The surface this binder covers is built from helices, with exposed hydrophobic side chains set among many charged ones, most of them acidic. It belongs to a GntR family transcriptional regulator from Bacilli, and the binder is a 64-residue minibinder with two helices joined by a loop. Every structure and outcome here is computed, and none comes from a binding experiment.

Target sequence: MTKKLYLKDQAYEQIKHMIIHGEIDGPVISEQELVDKLGISRTPVREALMRLQNIDNFVTISPKRGIYIREITVKEANDLMDVRLATEMFSFERIGELITDEQIELLDSLIAKQKEMADKDDVHGFLEYDLAYHQAILEIYGNDYFVWILSNITDRLLHLGMRVFTREKERMKQSIEAHISINDAIKAGDFEQAKQNLENHIKTGKKTYLG

Starting binder: SKRERYRKFLIRKINYNKRMYKMLKVKISKIKDKNSPLYQILMYGARFARRLIRIYKSLIDDLD

In silico complex, binder last:
């Protein structure tokens, strides 16, 4: 009944993982190469590729030339960071009225996990907890549509971050320091400084991709 | 205690995301056009809820 349905989801997740982690050589790969690499037959692989093109926009399927792996452009990177800037800065406006002790502890715990992943040179793990940190900021304010917007761009943000932080791993430490400065300002009750620290952190991310 | 309140807070976050995931899977199952913007939004929401469940469970593990 169901093994075929699991295989197409499995193929989708594995191919997306390879794209995000830069595990596909060159900008083009054949369908057969993916079949061979995954050990999954052609039909579920083809269905997974259709999803990656149509839902995620990670590939372009060319019948004559193969599967093109889309690069994140400078414009896309800026647009993604603008979404983060707009939603997170708005969420931070009333941070001092809304944030709870449990939410502060969550932010601290996420920073500790980022440190753990960075110490292990685990860029993907670092980014998972980075995205969770910024998600936690949106949830303090509680606008469910901001959460939905972030969820829609999460894999693109992860893909972008993998490119940035794998290339310049010292930037993981810089990001952690930025999160610490935000949290320290929150704990000190200096919410204007916390807001400024968040804005600077996100804008630094934009600069990295342009450089 | 502070630690126990935080554990309960994380459990509430997990339970919320489990409910969200379940609701989204039901809505997704009713979508015919898997290339539609609605299908895309719901799929990303479901995946995101599962991601948060995993994250919060790892934080609970750290408390033990």
């Amino acid at each position: 009944m169901t093994k075929k349905l699991y295989l197409k989801d499995q193929a989708y997740e594995q191919i997306k993982h390879m794209i995000i982690h830069g595990e596909i050589d060159g900008p083009v790969i054949s369908e057969q190469e993916l079949v061979d690499k995954l050990g999954i037959s052609r039909t579920p692989v083809r269905e997974a590729l259709m999803r990656l093109q149509n839902i995620d926009n990670f590939v372009t399927i060319s019948p004559k030339r193969g599967i093109y792996i889309r690069e994140i452009t400078v414009k896309e990177a800026n647009d993604l960071m603008d979404v983060r800037l707009a939603t997170e800065m708005f969420s931070f406006e009333r941070i001092g009225e809304l944030i709870t002790d449990e939410q502060i502890e969550l932010l601290d715990s996420l920073i500790a996990k980022q440190k753990e992943m960075a110490d292990k040179d685990d860029v993907h793990g670092f980014l998972e907890y980075d995205l969770a940190y910024h998600q936690a900021i949106l949830e303090i304010y509680g606008n469910d549509y901001f959460v939905w917007i972030l969820s829609n761009i999460t894999d693109r943000l992860l893909h972008l971050g993998m490119r940035v932080f794998t290339r310049e791993k010292e930037r993981m430490k810089q990001s952690i320091e930025a999160h610490i400065s935000i949290n320290d300002a929150i704990k000190a009750g200096d919410f204007e400084q916390a807001k400024q620290n968040l804005e600077n952190h996100i804008k630094t991310g934009k600069k990295t991709y342009l450089g | 205690s502070k630690r126990e309140r935080y554990r309960k807070f994380l459990i509430r976050k997990i339970n919320y995301n489990k409910r969200m995931y379940k609701m989204l899977k039901v809505k997704i199952s009713k979508i015919k056009d898997k290339n539609s913007p609605l299908y895309q939004i719901l799929m990303y929401g479901a995946r995101f809820a599962r991601r948060l469940i995993r994250i919060y469970k790892s934080l609970i593990d750290d408390l033990d």

At the outset, the binder's first helix lays Tyr6 and Phe9 against the target around Leu106. Its second helix runs from the target's Ile55, past Trp148 and Gln135, to Lys113. A script picks the mutations, all in the binder, and each step is compared with the working design, the best one so far.

The first step, Y6H with L52Y, ranks lower. His6 still rests on the target's Glu105 and Leu106 but lacks tyrosine's hydrogen bond to Ser109. Tyr52 adds the target's Ala132 to the contact leucine had with Gln135. The lost bond or the bulkier ring at 52 could be responsible.

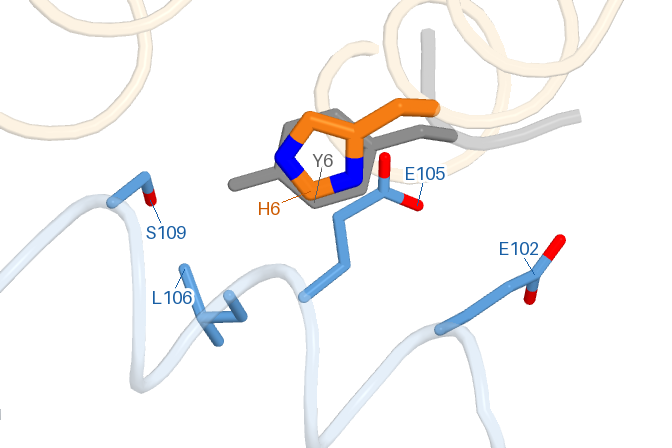
Y6H near the target's Glu105, Leu106 and Ser109, with the old side chain gray, the new one orange and target residues blue. Dashes in these pictures mark polar contacts in a single prediction; the text goes by what most predictions agree on, which may be fewer bonds.

G45R with L59K ranks far lower. The variant has no reliably predicted pose, so its contacts can't be read. The binder's Gly45 only grazes the target's Trp148 and Ser151, whereas Leu59 nestles against Ser109, Leu110 and Lys113. A positive charge between a leucine and a lysine is a plausible problem, though the mutations aren't tested apart.

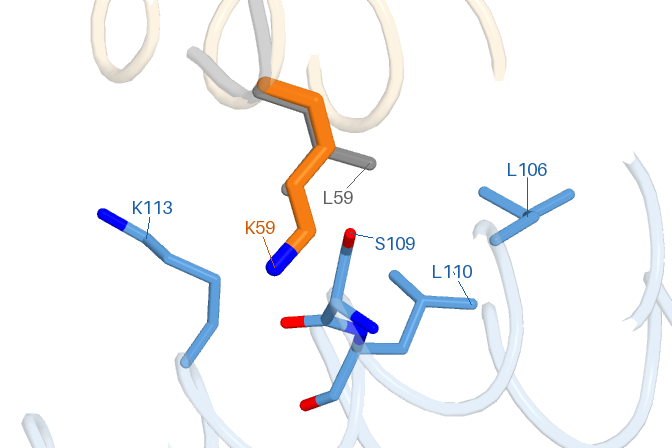
L59K, laid onto the earlier design's pose, with the target's Leu106, Ser109, Leu110 and Lys113.

Pairing L42F with R47G leaves the ranking about level. Phe42 skims the target's Trp148 just as leucine does. Glycine gives up Arg47's salt bridges to the target's Glu13 and Asp155, but also removes a positive charge near Lys16, and the binder's Gln40 finds new hydrogen bonds. Those salt bridges appear dispensable.

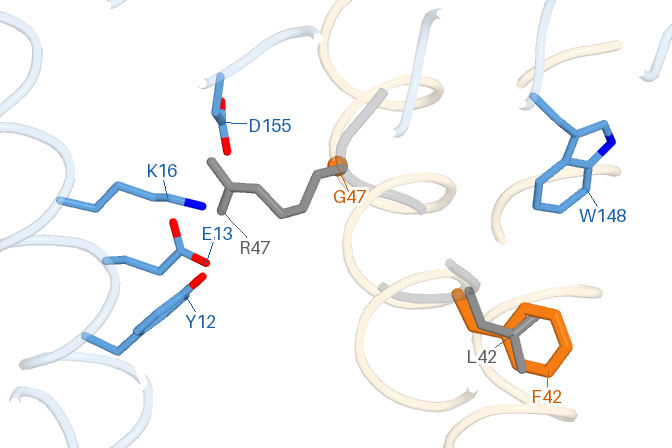
R47G and L42F with the target's Glu13, Lys16, Trp148 and Asp155.

Q40I and I55V also make little difference. Ile40 keeps glutamine's contact with the target's Ile55 and reaches the target's Arg51 too. The binder's Val55, one carbon smaller than isoleucine, still meets Tyr129 and Ala132, so this patch seems to accept either branched side chain.

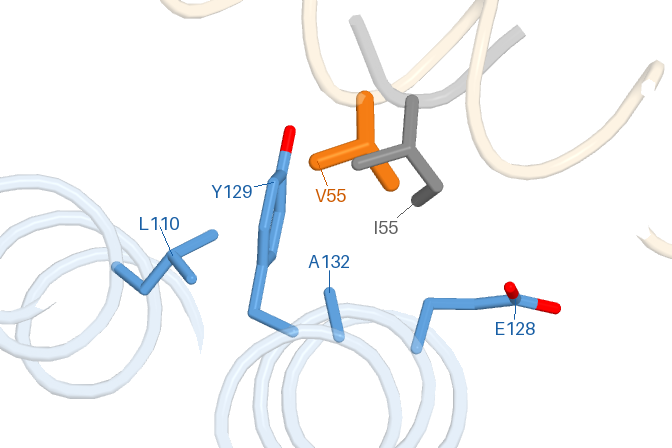
I55V beside the target's Tyr129 and Ala132.

With F48I and L52F, the design ranks lower. The ring of the binder's Phe48 spans the target's Gln135, Leu150, Ser151 and Thr154, while isoleucine reaches only Ser151 and Thr154. Phe52 picks up Ala132, as tyrosine did. Thinner packing at 48 is a likely cost, but both variants with a ring at 52 have also fallen behind.

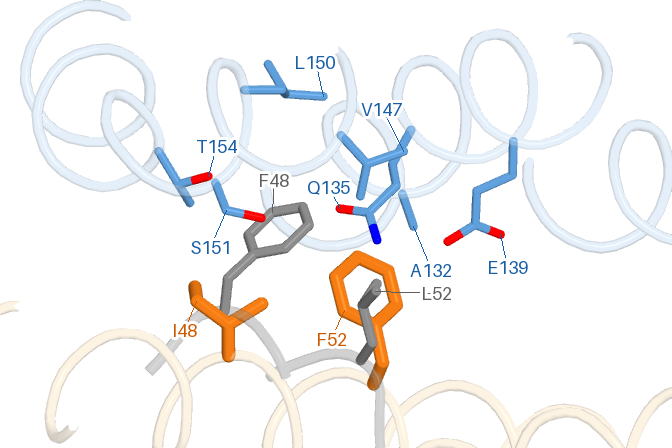
F48I and L52F among the target's Ala132, Gln135, Leu150, Ser151 and Thr154.

Next come L24Y and N35S, which rank about the same as the working design. Tyr24 makes only glancing contact with the target's Trp148, where leucine sits more snugly. In the loop, Asn35 has no steady partner and serine merely brushes the target's Ile55.

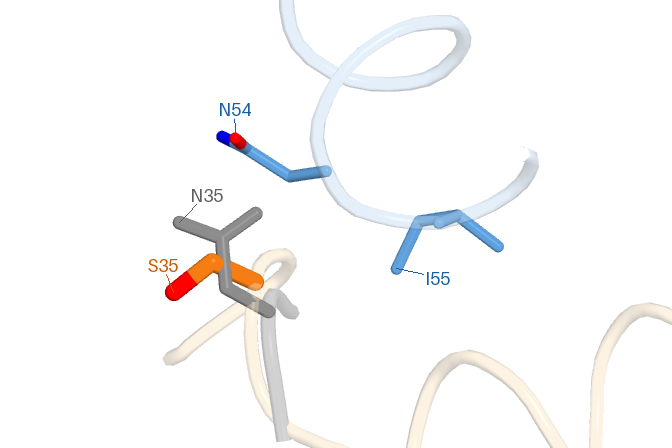
N35S near the target's Asn54 and Ile55.

F48Q plus L59H ranks far lower. Again the prediction can't place the binder with confidence. Both mutations put a polar side chain where a hydrophobic one covers a target leucine, Leu150 for position 48 and Leu110 for 59. Polar groups are costly to bury without partners, which could explain trouble at either site.

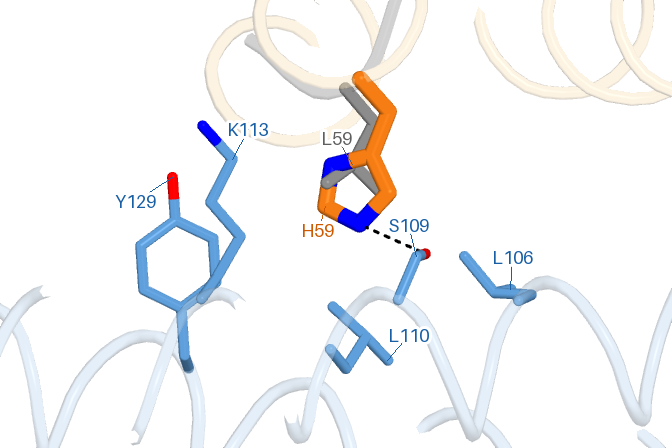
L59H with the target's Ser109, Leu110 and Lys113.

The ranking drops a long way with F9T and D62W. The binder's Phe9 covers the target's Glu102, Gln103 and Leu106, and the small threonine retains only Glu102. Trp62 lies along the target's Ser109, Ala112 and Lys113 but forfeits aspartate's salt bridge to that lysine. Either loss may matter, and the added tryptophan surface doesn't rescue the variant.

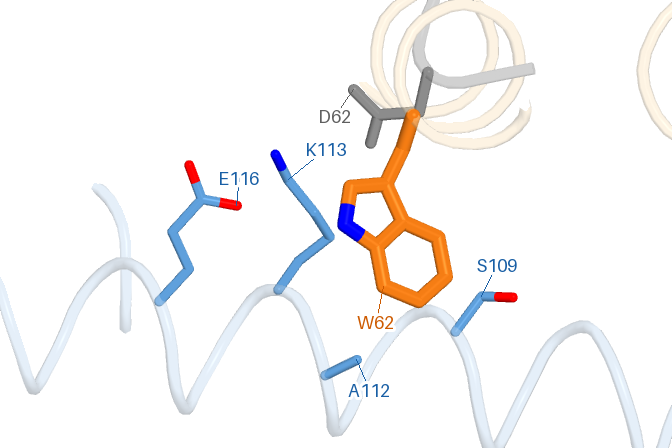
D62W alongside the target's Ser109, Ala112, Lys113 and Glu116.

Y6V combined with R47H ranks lower. Val6 touches the target's Glu105 but loses both Leu106 and the Ser109 hydrogen bond. His47 replaces arginine's salt bridges with a hydrogen bond to the target's Glu13. Since even glycine was tolerated at 47, the missing tyrosine is the likelier cause.

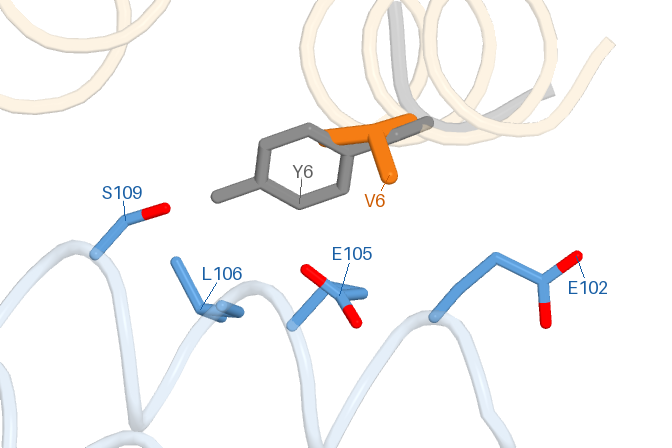
Y6V with the target's Glu105, Leu106 and Ser109.

A variant carrying Y6N and Q40T ranks lower too. Asn6 hydrogen bonds to the target's Glu105 but misses Leu106 and Ser109, while Thr40 preserves the contact with the target's Ile55. Every replacement for the binder's Tyr6 has lost the Ser109 bond and fallen behind, suggesting that both its reach and its hydroxyl count.

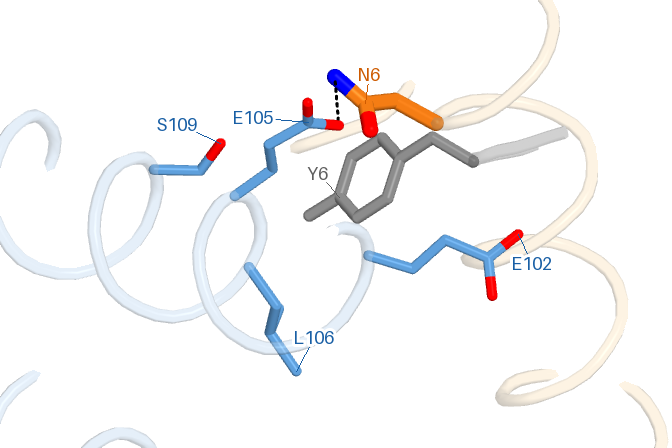
Y6N beside the target's Glu105, Leu106 and Ser109.

K34Q with L52M ranks higher. Lys34 hardly meets the target's Lys8, whereas glutamine settles against it, perhaps because like charges no longer repel. Met52 touches the target's Ala132 and Gln135, just as the aromatic replacements did, so any benefit there may come from a flexible chain fitting more easily than a ring. Both mutations enter the working design.

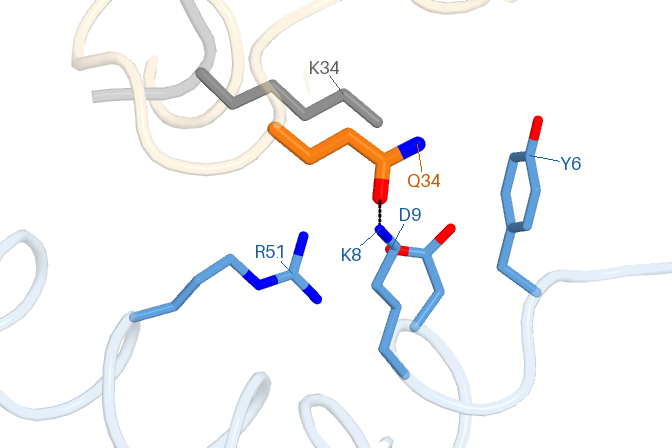
K34Q near the target's Lys8, Asp9 and Arg51.

M20K and Y44R together rank higher still. Arg44 turns tyrosine's hydrogen bond with the target's Asp56 into a salt bridge and adds a hydrogen bond to Asn152. Lys20 just brushes the target's Val147 and Trp148, where methionine has no steady contact. Arginine suits its acidic neighbor and offers the more visible explanation, though its effect isn't isolated. Both are carried forward.

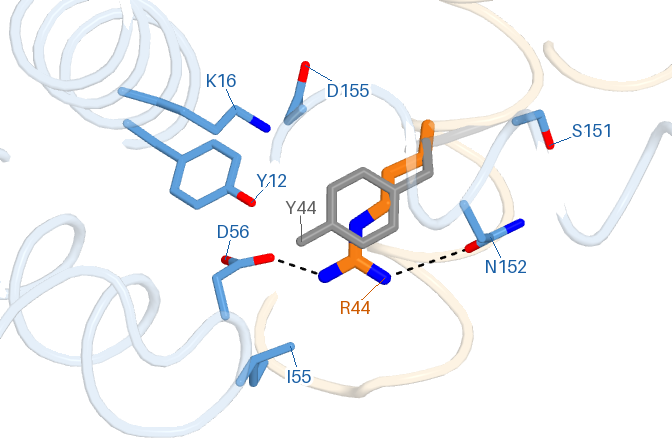
Y44R with the target's Asp56 and Asn152.

The ranking holds steady with Y39F and L59I, so neither is kept. In the working design, the binder's Tyr39 hydrogen bonds to the target's Asp9; phenylalanine lacks the hydroxyl and leans on the target's Ile55 instead. Ile59 keeps leucine's contacts with Ser109, Leu110 and Lys113. Set beside the lysine and histidine variants, this suggests that 59 needs hydrophobic character more than an exact shape.

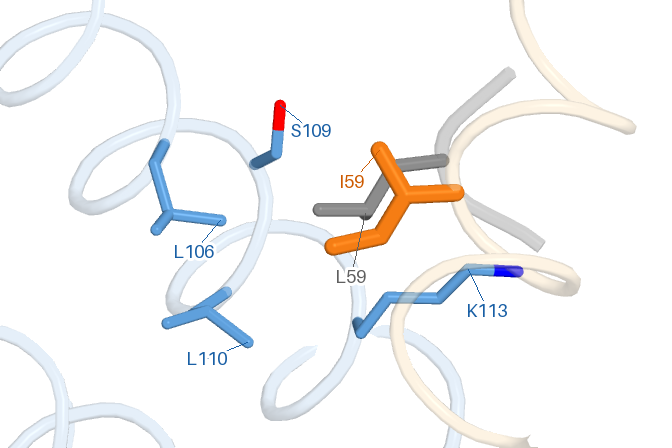
L59I against the target's Ser109, Leu110 and Lys113.

R44M with G45D ranks about the same. Met44 stays against the target's Asn152 but drops the hydrogen bond to it and the Asp56 salt bridge. Asp45 gains a hydrogen bond to the target's Trp148, which glycine only grazes. One change may offset the other, or the salt bridge may matter less than it seemed.

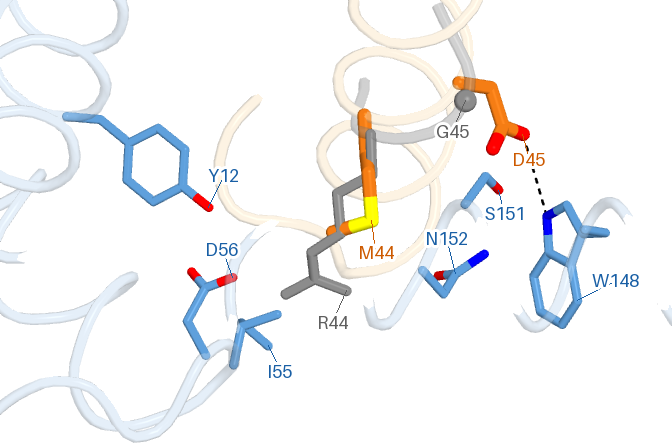
R44M and G45D with the target's Asp56, Trp148 and Asn152.

Q40E and S58M bring no real change either. Glu40 keeps the hydrogen bond that Gln40 now makes to the target's Tyr12 and forms a salt bridge with the target's Arg51, but it also sits near the acidic Asp56, so attraction and repulsion may cancel. Met58 loses serine's hydrogen bond to the target's Tyr129 at no evident cost.

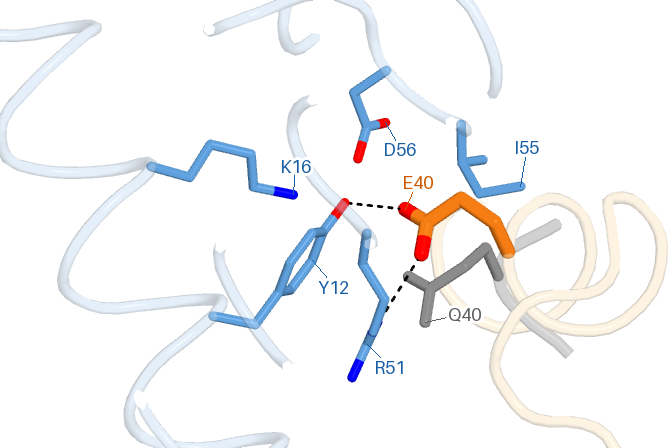
Q40E among the target's Tyr12, Arg51, Ile55 and Asp56.

Y39K with R54N ranks lower. Neither new side chain finds a steady partner, so the binder loses Tyr39's hold on the target's Asp9 and Arg54's salt bridge to the target's Glu128. Phenylalanine was tolerated at 39, which points to the missing ring or the missing salt bridge more than to the hydroxyl.

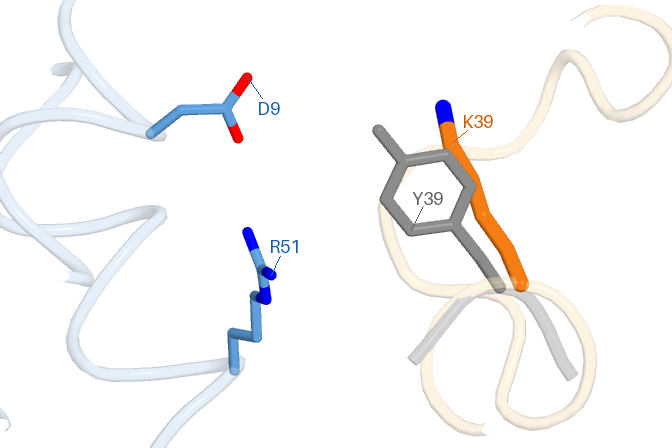
Y39K near the target's Asp9 and Arg51.

With N35D and Q40V, the design ranks higher. Asn35 only skirts the target's Lys8 and Arg51, but aspartate forms salt bridges with both. Val40 gives up Tyr12 while staying against the target's Arg51 and Ile55. Isoleucine made similar contacts at 40 without a gain, so matching the basic patch with an acid is the likelier source of improvement. Both mutations join the working design.

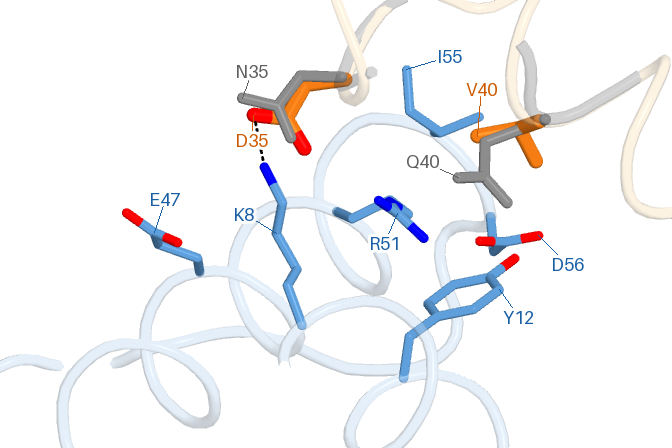
Q40V and N35D with the target's Lys8, Tyr12, Arg51 and Ile55.

K2R with G45R ranks level with the working design. Arg2, like lysine, scarcely reaches the target's Glu105. Arg45 lies against the target's Trp148, while the binder's Leu24 loses its contact there. That arginine is tolerated at 45 casts more suspicion on L59K for the earlier collapse, although the surrounding design has changed since then.

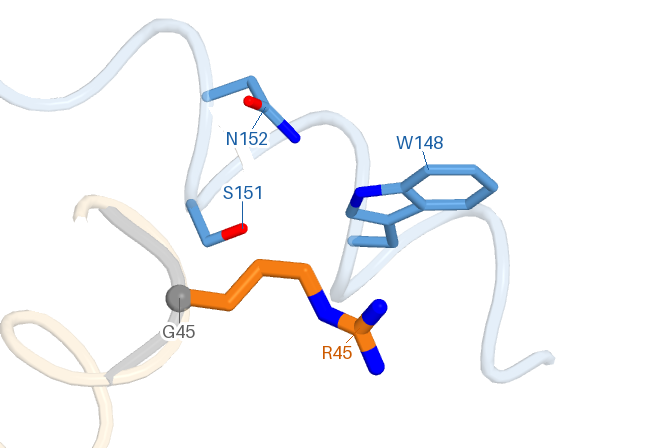
G45R beside the target's Trp148, Ser151 and Asn152.

The best design overall carries M20K, K34Q, N35D, Q40V, Y44R and L52M. It ranks far higher than the start, and its interface is predicted with confidence.

Final binder: SKRERYRKFLIRKINYNKRKYKMLKVKISKIKDQDSPLYVILMRGARFARRMIRIYKSLIDDLD

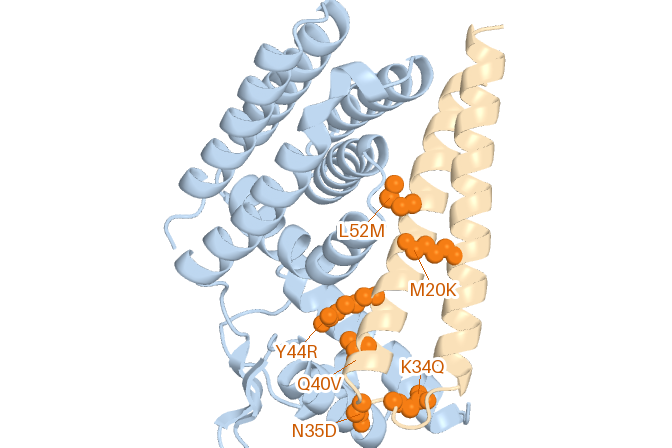
The whole final complex, with the target pale blue, the binder pale orange and side chains that differ from the start as orange spheres.

For this target, the predictions favor hydrophobic cover over its exposed leucines, with matched charges around the edges. Because the mutations come in pairs, each position's role is an inference. The binder does best with Tyr6 reaching the target's Leu106 and Ser109, Phe9 also covering Leu106, Phe48 over Leu150 and Thr154, and leucine or isoleucine at 59 against Leu110. At 52, beside the target's Ala132 and Gln135, flexible methionine is preferred to a ring.

Around the loop, the predictions favor a neutral residue at 34 and an acid at 35, facing the target's Lys8 and Arg51, followed by an aromatic at 39 and a side chain such as valine at 40. The binder's Arg44 complements the target's Asp56, though it appears replaceable. Arg54 and Asp62, paired with the target's Glu128 and Lys113, are worth keeping, while binder positions 45, 47 and 58 look more forgiving. The changes to avoid are smaller side chains at 6, 9 and 48, polar ones at 48 and 59, and a positive charge facing the target's lysines.